# Side-chain swaps in a minibinder against a Streptomyces ANTAR domain protein

The site on this ANTAR domain-containing protein from Streptomyces posed a mixed chemical problem. Its helices placed leucine and methionine beside arginine and histidine, so a binder had to accommodate greasy, polar and charged groups within one small surface.

Target sequence: MTSRRHPAHRTAASQPGQIASPAAAIAAARGAELAVENRELRRENEQLVRALASRSVIDQARGMVMALAPCSTDQAWGVMVDVSQHCNVKLRDVAVALVALSDGEALAEPVRRELCRALRRLHRAGPS

Starting binder: MSREEEYRRFKRRLDRLRREAGGDPNFEEMFAFIDRILELFRRGEISAAVVMLALEILASLLQ

Modelled complex:
């Protein structure tokens, strides 16, 4: 009855039409429960990885802004929103462009220009 | 252009910007960070596009 940690490998199957001993039946049922639980955990893990990858694009872009100029995470977010609004480009597309810098792609001129302007406004308004 | 030549050009631009800042302590954190960025570029760990953008931002802030 008690669920255990996930042994990586066992499935036990009863032969069709055969009455197994009580111990064999219990072991088969536990093996089946572990196999189902293992598959469910793998699917959940894959879903979490995909969710983190999606959030990771926005988070990576925020980290890029913070790495390019001293600012808080909230300030980096505001800079990205600023760029999105001034360029009339979706925030996610701004994030994708910022992350693409790691691959050697340059920012399109309007995005680059608005990024510099947003960071300059932030720096002049904040403590320096 | 080789990576080492690009590194030297970026380094020279950073040095010019450092002189323009006149020792202003408000920019020392940014200079230290960009020095680290240049070393990562030299090692092939980041792109020239990141370095160019970082230098452009620094130059804009100094205006």
């Amino acid at each position: 009855m008690t669920s255990r940690r996930h042994p990586a490998h066992r499935t036990a199957a009863s032969q069709p039409g055969q009455i197994a001993s009580p111990a064999a039946a219990i072991a088969a049922a536990r093996g089946a429960e572990l196999a189902v639980e293992n598959r469910e955990l793998r699917r959940e893990n894959e879903q979490l990885v995909r969710a983190l990858a999606s959030r990771s694009v926005i988070d990576q872009a925020r980290g890029m802004v913070m790495a390019l100029a001293p600012c808080s995470t909230d300030q980096a977010w505001g800079v990205m929103v600023d760029v999105s609004q001034h360029c009339n480009v979706k925030l996610r597309d701004v994030a994708v462009a910022l992350v693409a810098l790691s691959d050697g792609e340059a920012l399109a001129e309007p995005v680059r220009r608005e990024l510099c302007r947003a960071l300059r406004r932030l720096h002049r308004a904040g403590p320096s | 252009m080789s990576r080492e030549e690009e590194y030297r050009r970026f380094k020279r631009r950073l040095d010019r910007l450092r002189r323009e800042a006149g020792g202003d302590p408000n920019f020392e954190e940014m200079f230290a960070f960009i020095d680290r960025i240049l070393e990562l570029f030299r090692r092939g760990e980041i792109s020239a596009a990141v370095v160019m953008l970082a230098l452009e931002i620094l130059a804009s802030l100094l205006q």

All structures and binding outcomes here were computed, with no measurements behind them. Each trial altered the incumbent, the best design up to that point. Residues cited with numbers up to 63 belong to the binder, and those with higher numbers to the target.

## Trial 1: glutamate 56 to aspartate

Glu56, in the binder's third helix, lay against target Arg112 and Cys116 and formed a salt bridge with the arginine. The swap tightened the predicted grip and was carried forward. Aspartate kept the bridge without the packing, suggesting that a shorter, less flexible side chain paired the charges more economically.

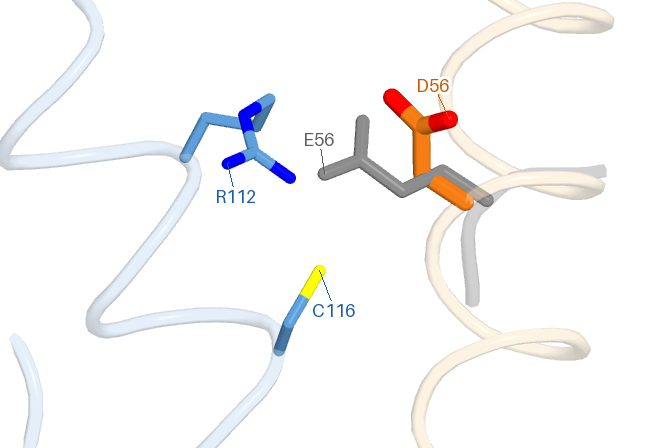
Glutamate 56 (gray) to aspartate (orange), with target Arg112 and Cys116 (blue). The close-ups each come from a single predicted structure, whose polar contacts are dashed; some don't hold up in repeat predictions, and the text doesn't count them.

## Trial 2: phenylalanine 33 to glutamine

Phe33, in the second helix, covered target Ala67 through Pro70. The resulting binder was predicted to be far tighter and became the incumbent. Gln33 hydrogen-bonded to the backbone of Met66 and Ala67 while touching Ala67 and Pro70, and binder Ser60 gained contact with Cys116. The amide probably satisfied backbone groups that a phenyl ring could only cover.

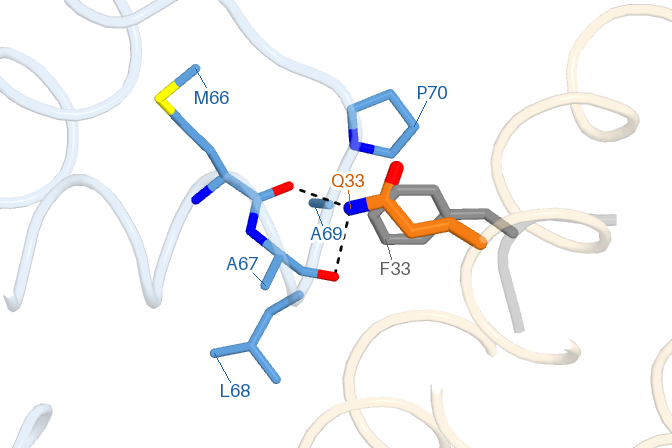
Phenylalanine 33 to glutamine, with target Met66 through Pro70.

## Trial 3: isoleucine 57 to phenylalanine

Ile57, in the third helix, rested on target Leu68 and Leu119. The swap was predicted to strongly disfavor complex formation. No reliable pose emerged, perhaps because the rigid ring did not fit between the leucines.

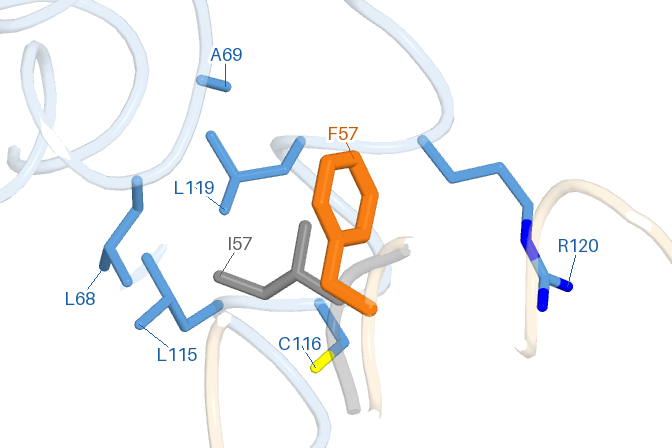
Isoleucine 57 to phenylalanine, with target Leu68, Leu115 and Leu119.

## Trial 4: isoleucine 37 to glutamine

Ile37, in the second helix, only grazed target Ala67 and Leu68. With glutamine, the modelled grip was about the same, and the incumbent stood. Gln37 hydrogen-bonded to the Ala67 backbone, but Gln33 lost its packing there, possibly cancelling the gain.

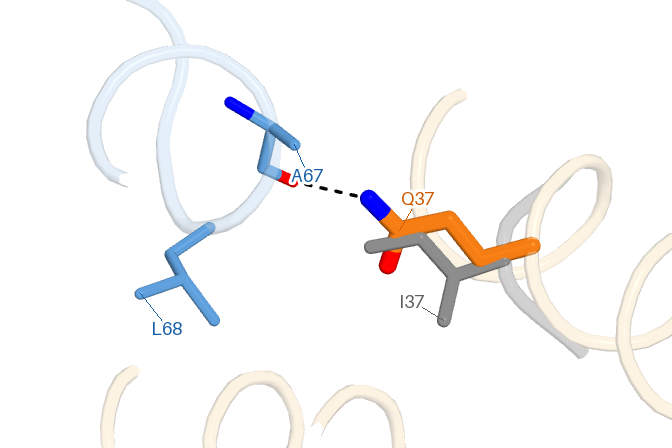
Isoleucine 37 to glutamine, with target Ala67 and Leu68.

## Trial 5: alanine 54 to glycine, aspartate 56 to methionine

In the incumbent's third helix, Ala54 brushed target Leu68, and Asp56 now lay only lightly against Arg112 and Cys116. The variant showed far poorer predicted binding. It could not be placed with confidence. Glycine may have destabilized the helix, and methionine removed a charge complementary to Arg112, but these effects were not separated.

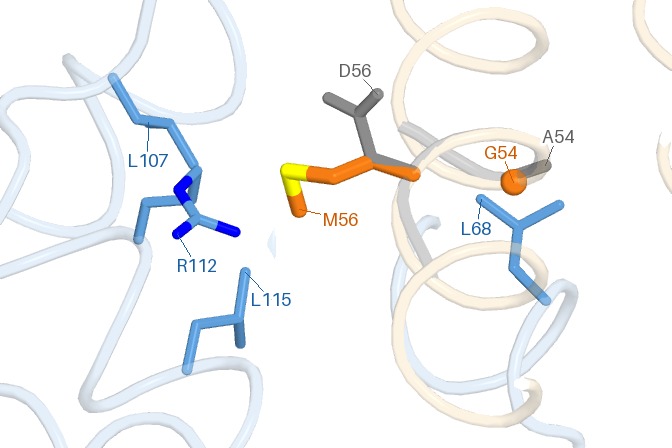
Alanine 54 to glycine and aspartate 56 to methionine, with target Leu68 and Arg112 and the old binder laid onto the new pose.

## Trial 6: serine 47 to tryptophan

Ser47, in a binder loop, hydrogen-bonded to the backbone of target Leu101. The tryptophan variant was predicted to be much the weaker binder. Trp47 bonded instead to the Ser102 backbone and lay across Ser102 through Gly104, while binder Ala49 lost Gly104 and Val50 lost Met64. The bulky indole probably displaced the start of the third helix.

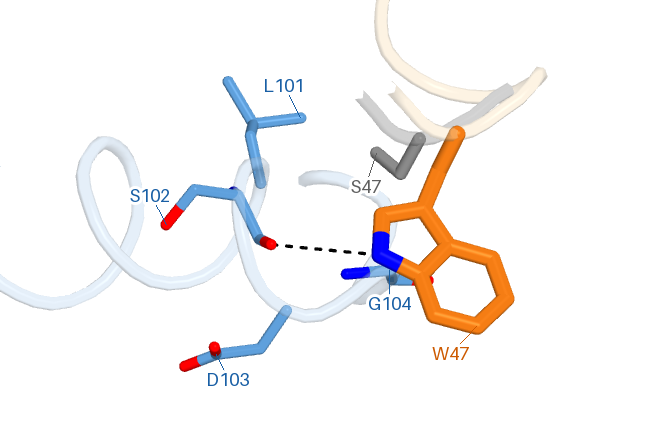
Serine 47 to tryptophan, with target Leu101 through Gly104.

## Trial 7: leucine 53 to phenylalanine, glutamine 63 to arginine

Leu53, in the third helix, nestled among target Leu68, Leu101, Leu107 and Leu115, and the terminal Gln63 made a backbone hydrogen bond with Arg124. The swaps greatly loosened the predicted grip, leaving no dependable pose. Crowding among the leucines or repulsion near Arg124 could each have contributed.

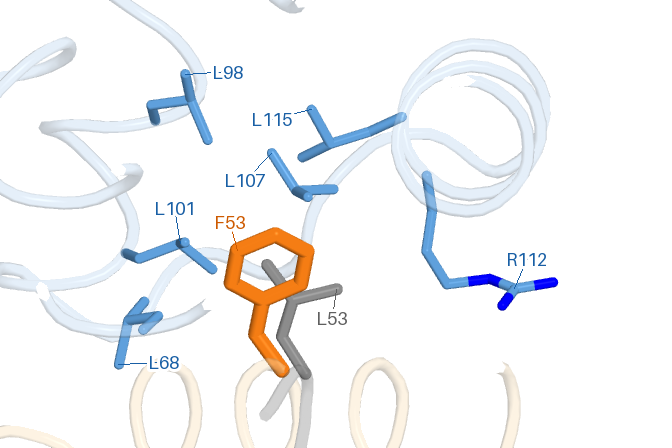
Leucine 53 to phenylalanine, with target Leu68, Leu101, Leu107 and Leu115.

## Trial 8: methionine 30 to isoleucine, leucine 53 to tryptophan

Met30, in the second helix, touched target Ala69 and Pro70, while Leu53 occupied the leucine cluster. The resulting binder was predicted to be far looser, and its placement was uncertain. Tryptophan plausibly overfilled the cluster, although the branched Ile30 may also have mattered.

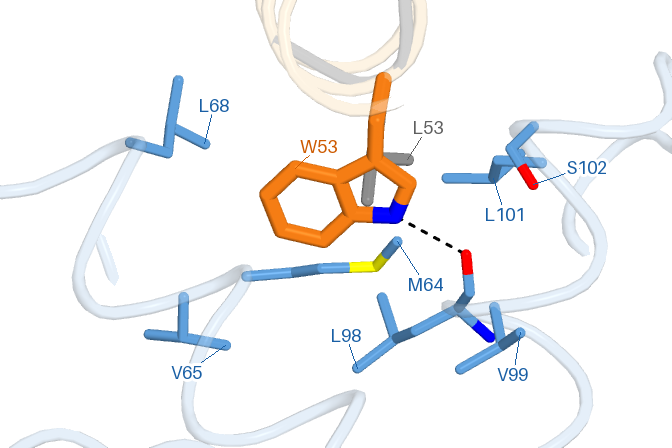
Leucine 53 to tryptophan, with target Met64, Leu68 and Leu101 and the old binder laid onto the new pose.

## Trial 9: phenylalanine 27 to methionine, aspartate 56 to asparagine

Phe27, in the second helix, leaned on target His123, and Asp56 skimmed Arg112 and Cys116. The pair was predicted to strongly disfavor complex formation. Met27 still reached His123, whereas Asn56 held no consistent contact. Loss of the charge near Arg112 was a plausible cause, though it was not tested alone.

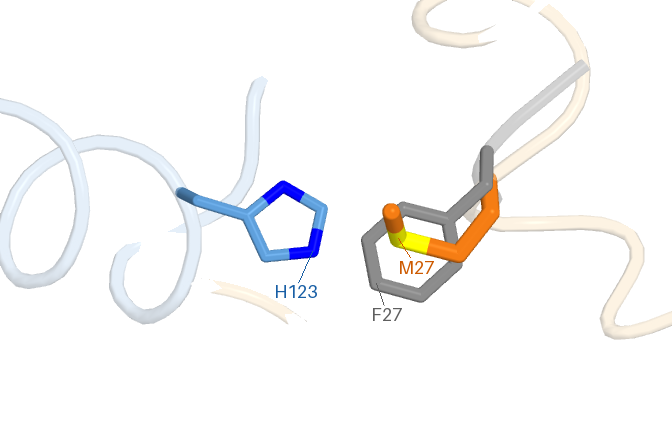
Phenylalanine 27 to methionine, with target His123.

## Trial 10: alanine 54 to isoleucine

Ala54 made only glancing contact with target Leu68. With isoleucine, the modelled grip was far worse. No credible pose was found, suggesting that the space beside Leu68 was too narrow for a larger, branched side chain.

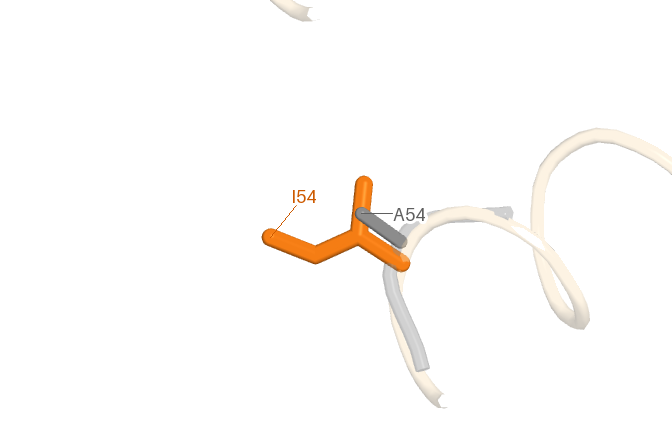
Alanine 54 to isoleucine, with the old binder laid onto the new pose and no target residue near enough to draw.

## Trial 11: phenylalanine 27 to methionine, glutamate 29 to phenylalanine

Phe27 met target His123, and Glu29, on the same helix, met Pro70. The variant showed essentially unchanged predicted binding and was not kept. Phe29 retained Pro70, Met27 had no stable contact, and Gln33 lost its bond to Met66. Tolerance of Met27 here pointed to Asn56 as the liability in trial 9, unless Phe29 had compensated.

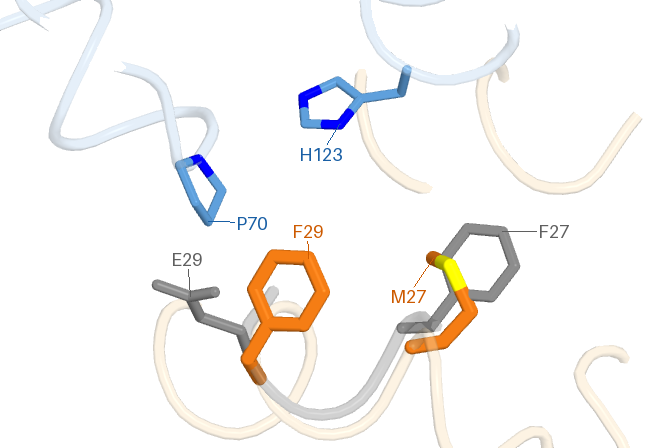
Phenylalanine 27 to methionine and glutamate 29 to phenylalanine, with target Pro70 and His123.

## Trial 12: glutamine 33 to arginine, leucine 53 to glutamine

Gln33 bonded to the target backbone at Met66 and Ala67, and Leu53 sat among the leucines. The variant was predicted to be the weaker binder by far, with no trustworthy pose. Burying an amide among leucines is generally costly, and arginine may have broken the backbone bonds; either could have sufficed.

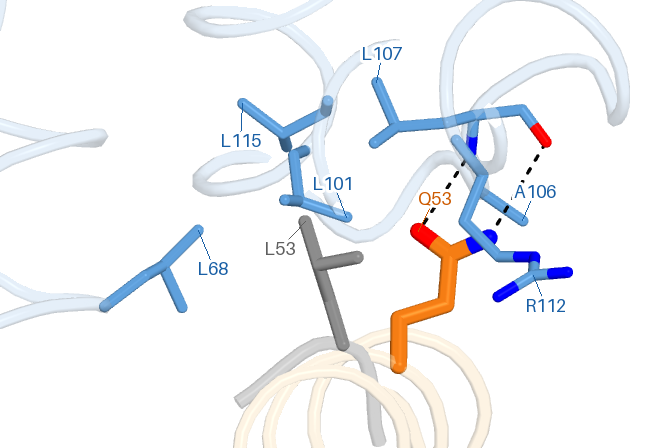
Leucine 53 to glutamine, with target Leu68, Leu101, Leu107 and Leu115.

## Trial 13: leucine 61 to lysine

Leu61, late in the third helix, lay against target Arg120 and His123. The swap sharply loosened the predicted grip. The complex could not be modelled reliably, perhaps because nearby target arginines repelled the added positive charge.

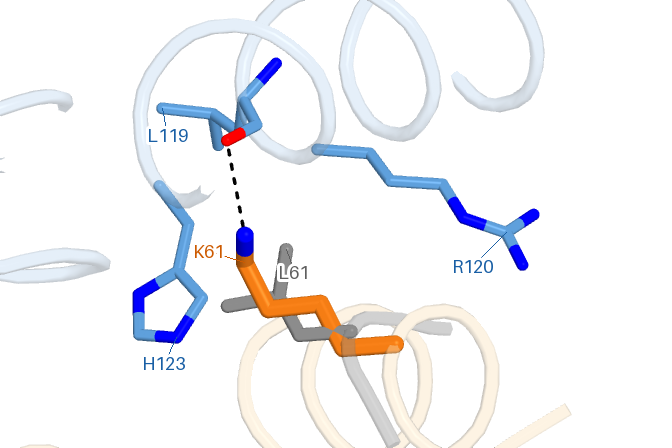
Leucine 61 to lysine, with target Leu119, Arg120 and His123.

## Trial 14: asparagine 26 to serine, leucine 61 to alanine

Asn26, in the second helix, grazed target His123, while Leu61 contacted Arg120 and His123. The resulting binder was predicted to be tighter and became the incumbent. Ser26 remained marginal, and Ala61 touched only His123. Binder Met30 exchanged Ala69 for His123, Asp56 regained its bridge to Arg112, and Ser60 lost Cys116. Smaller side chains may have let the helices resettle, but neither swap could be credited alone.

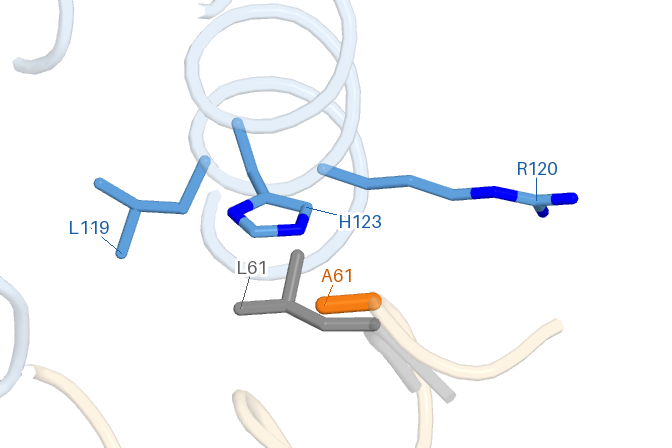
Leucine 61 to alanine, with target Leu119, Arg120 and His123.

## Trial 15: serine 47 to methionine

Ser47 still bonded to the backbone of target Leu101. The swap was predicted to leave complex formation about the same and was not adopted. Met47 traded that bond for contact with Asp103 and Gly104, and Ala61 lost His123. Unlike tryptophan, flexible methionine apparently fitted without dislodging Ala49 and Val50.

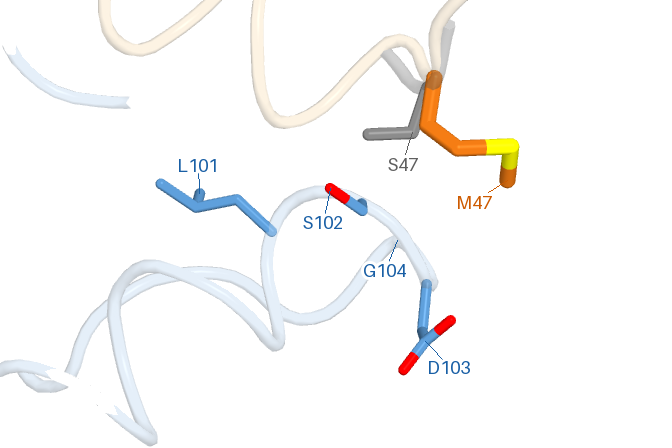
Serine 47 to methionine, with target Leu101 through Gly104.

## Trial 16: alanine 54 to tyrosine

Ala54 lay just within reach of target Leu68. With tyrosine, the computed grip was far worse, and no convincing pose remained. As with isoleucine, excess bulk was the likely cause.

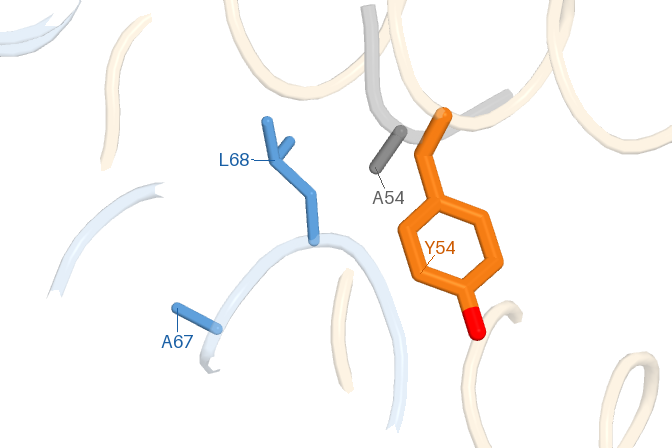
Alanine 54 to tyrosine, with target Ala67 and Leu68.

## Trial 17: phenylalanine 27 to histidine

Phe27 rested against target His123. The variant showed poorer predicted binding. His27 scarcely reached His123, Gln33 lost contact with Ala69, and Gln63 lost its backbone bond with Arg124. The smaller, more polar ring probably supported this edge of the interface less well.

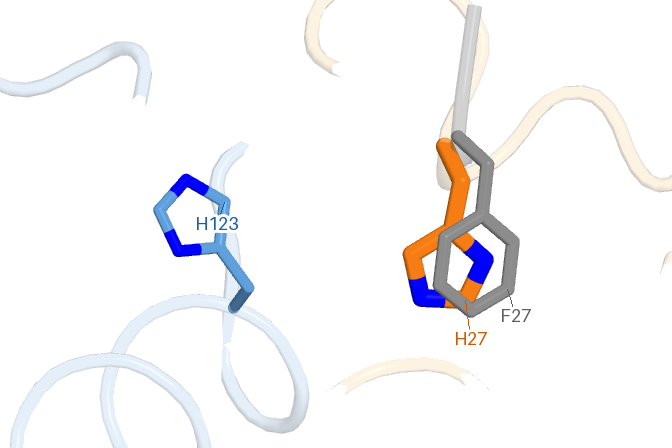
Phenylalanine 27 to histidine, with target His123.

## The final design and the target's preferences

The best design came from trial 14 and was predicted to bind far better than the start, with a confidently modelled interface. It carried asparagine 26 to serine, phenylalanine 33 to glutamine, glutamate 56 to aspartate and leucine 61 to alanine.

Final binder: MSREEEYRRFKRRLDRLRREAGGDPSFEEMFAQIDRILELFRRGEISAAVVMLALDILASALQ

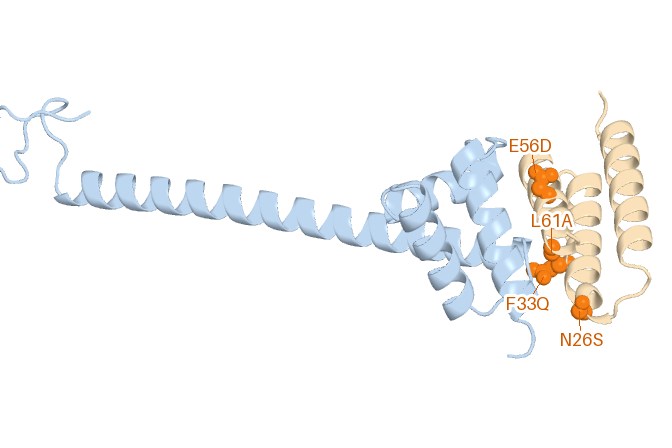
The final complex, with the target pale blue, the binder pale orange and the side chains that differ from the start as orange spheres.

The predictions favored an aliphatic core on the binder's third helix, with Val50, Leu53 and Ile57 against the target's leucines and a small alanine at 54. Around it, they favored glutamine at 33 to bond with the backbone of target Met66 and Ala67, and aspartate at 56 to pair with Arg112. Nonpolar Phe27, Met30 and Ala61 gathered at target His123. Position 47 accepted serine or methionine, and an extra hydrogen bond from position 37 brought no net gain.

The predictions disfavored added bulk at 54 or 57, tryptophan at 47, lysine at 61 and, less severely, histidine at 27. Aromatic or polar residues at 53 and removal of the charge at 56 also appeared best avoided, although that evidence came only from paired swaps.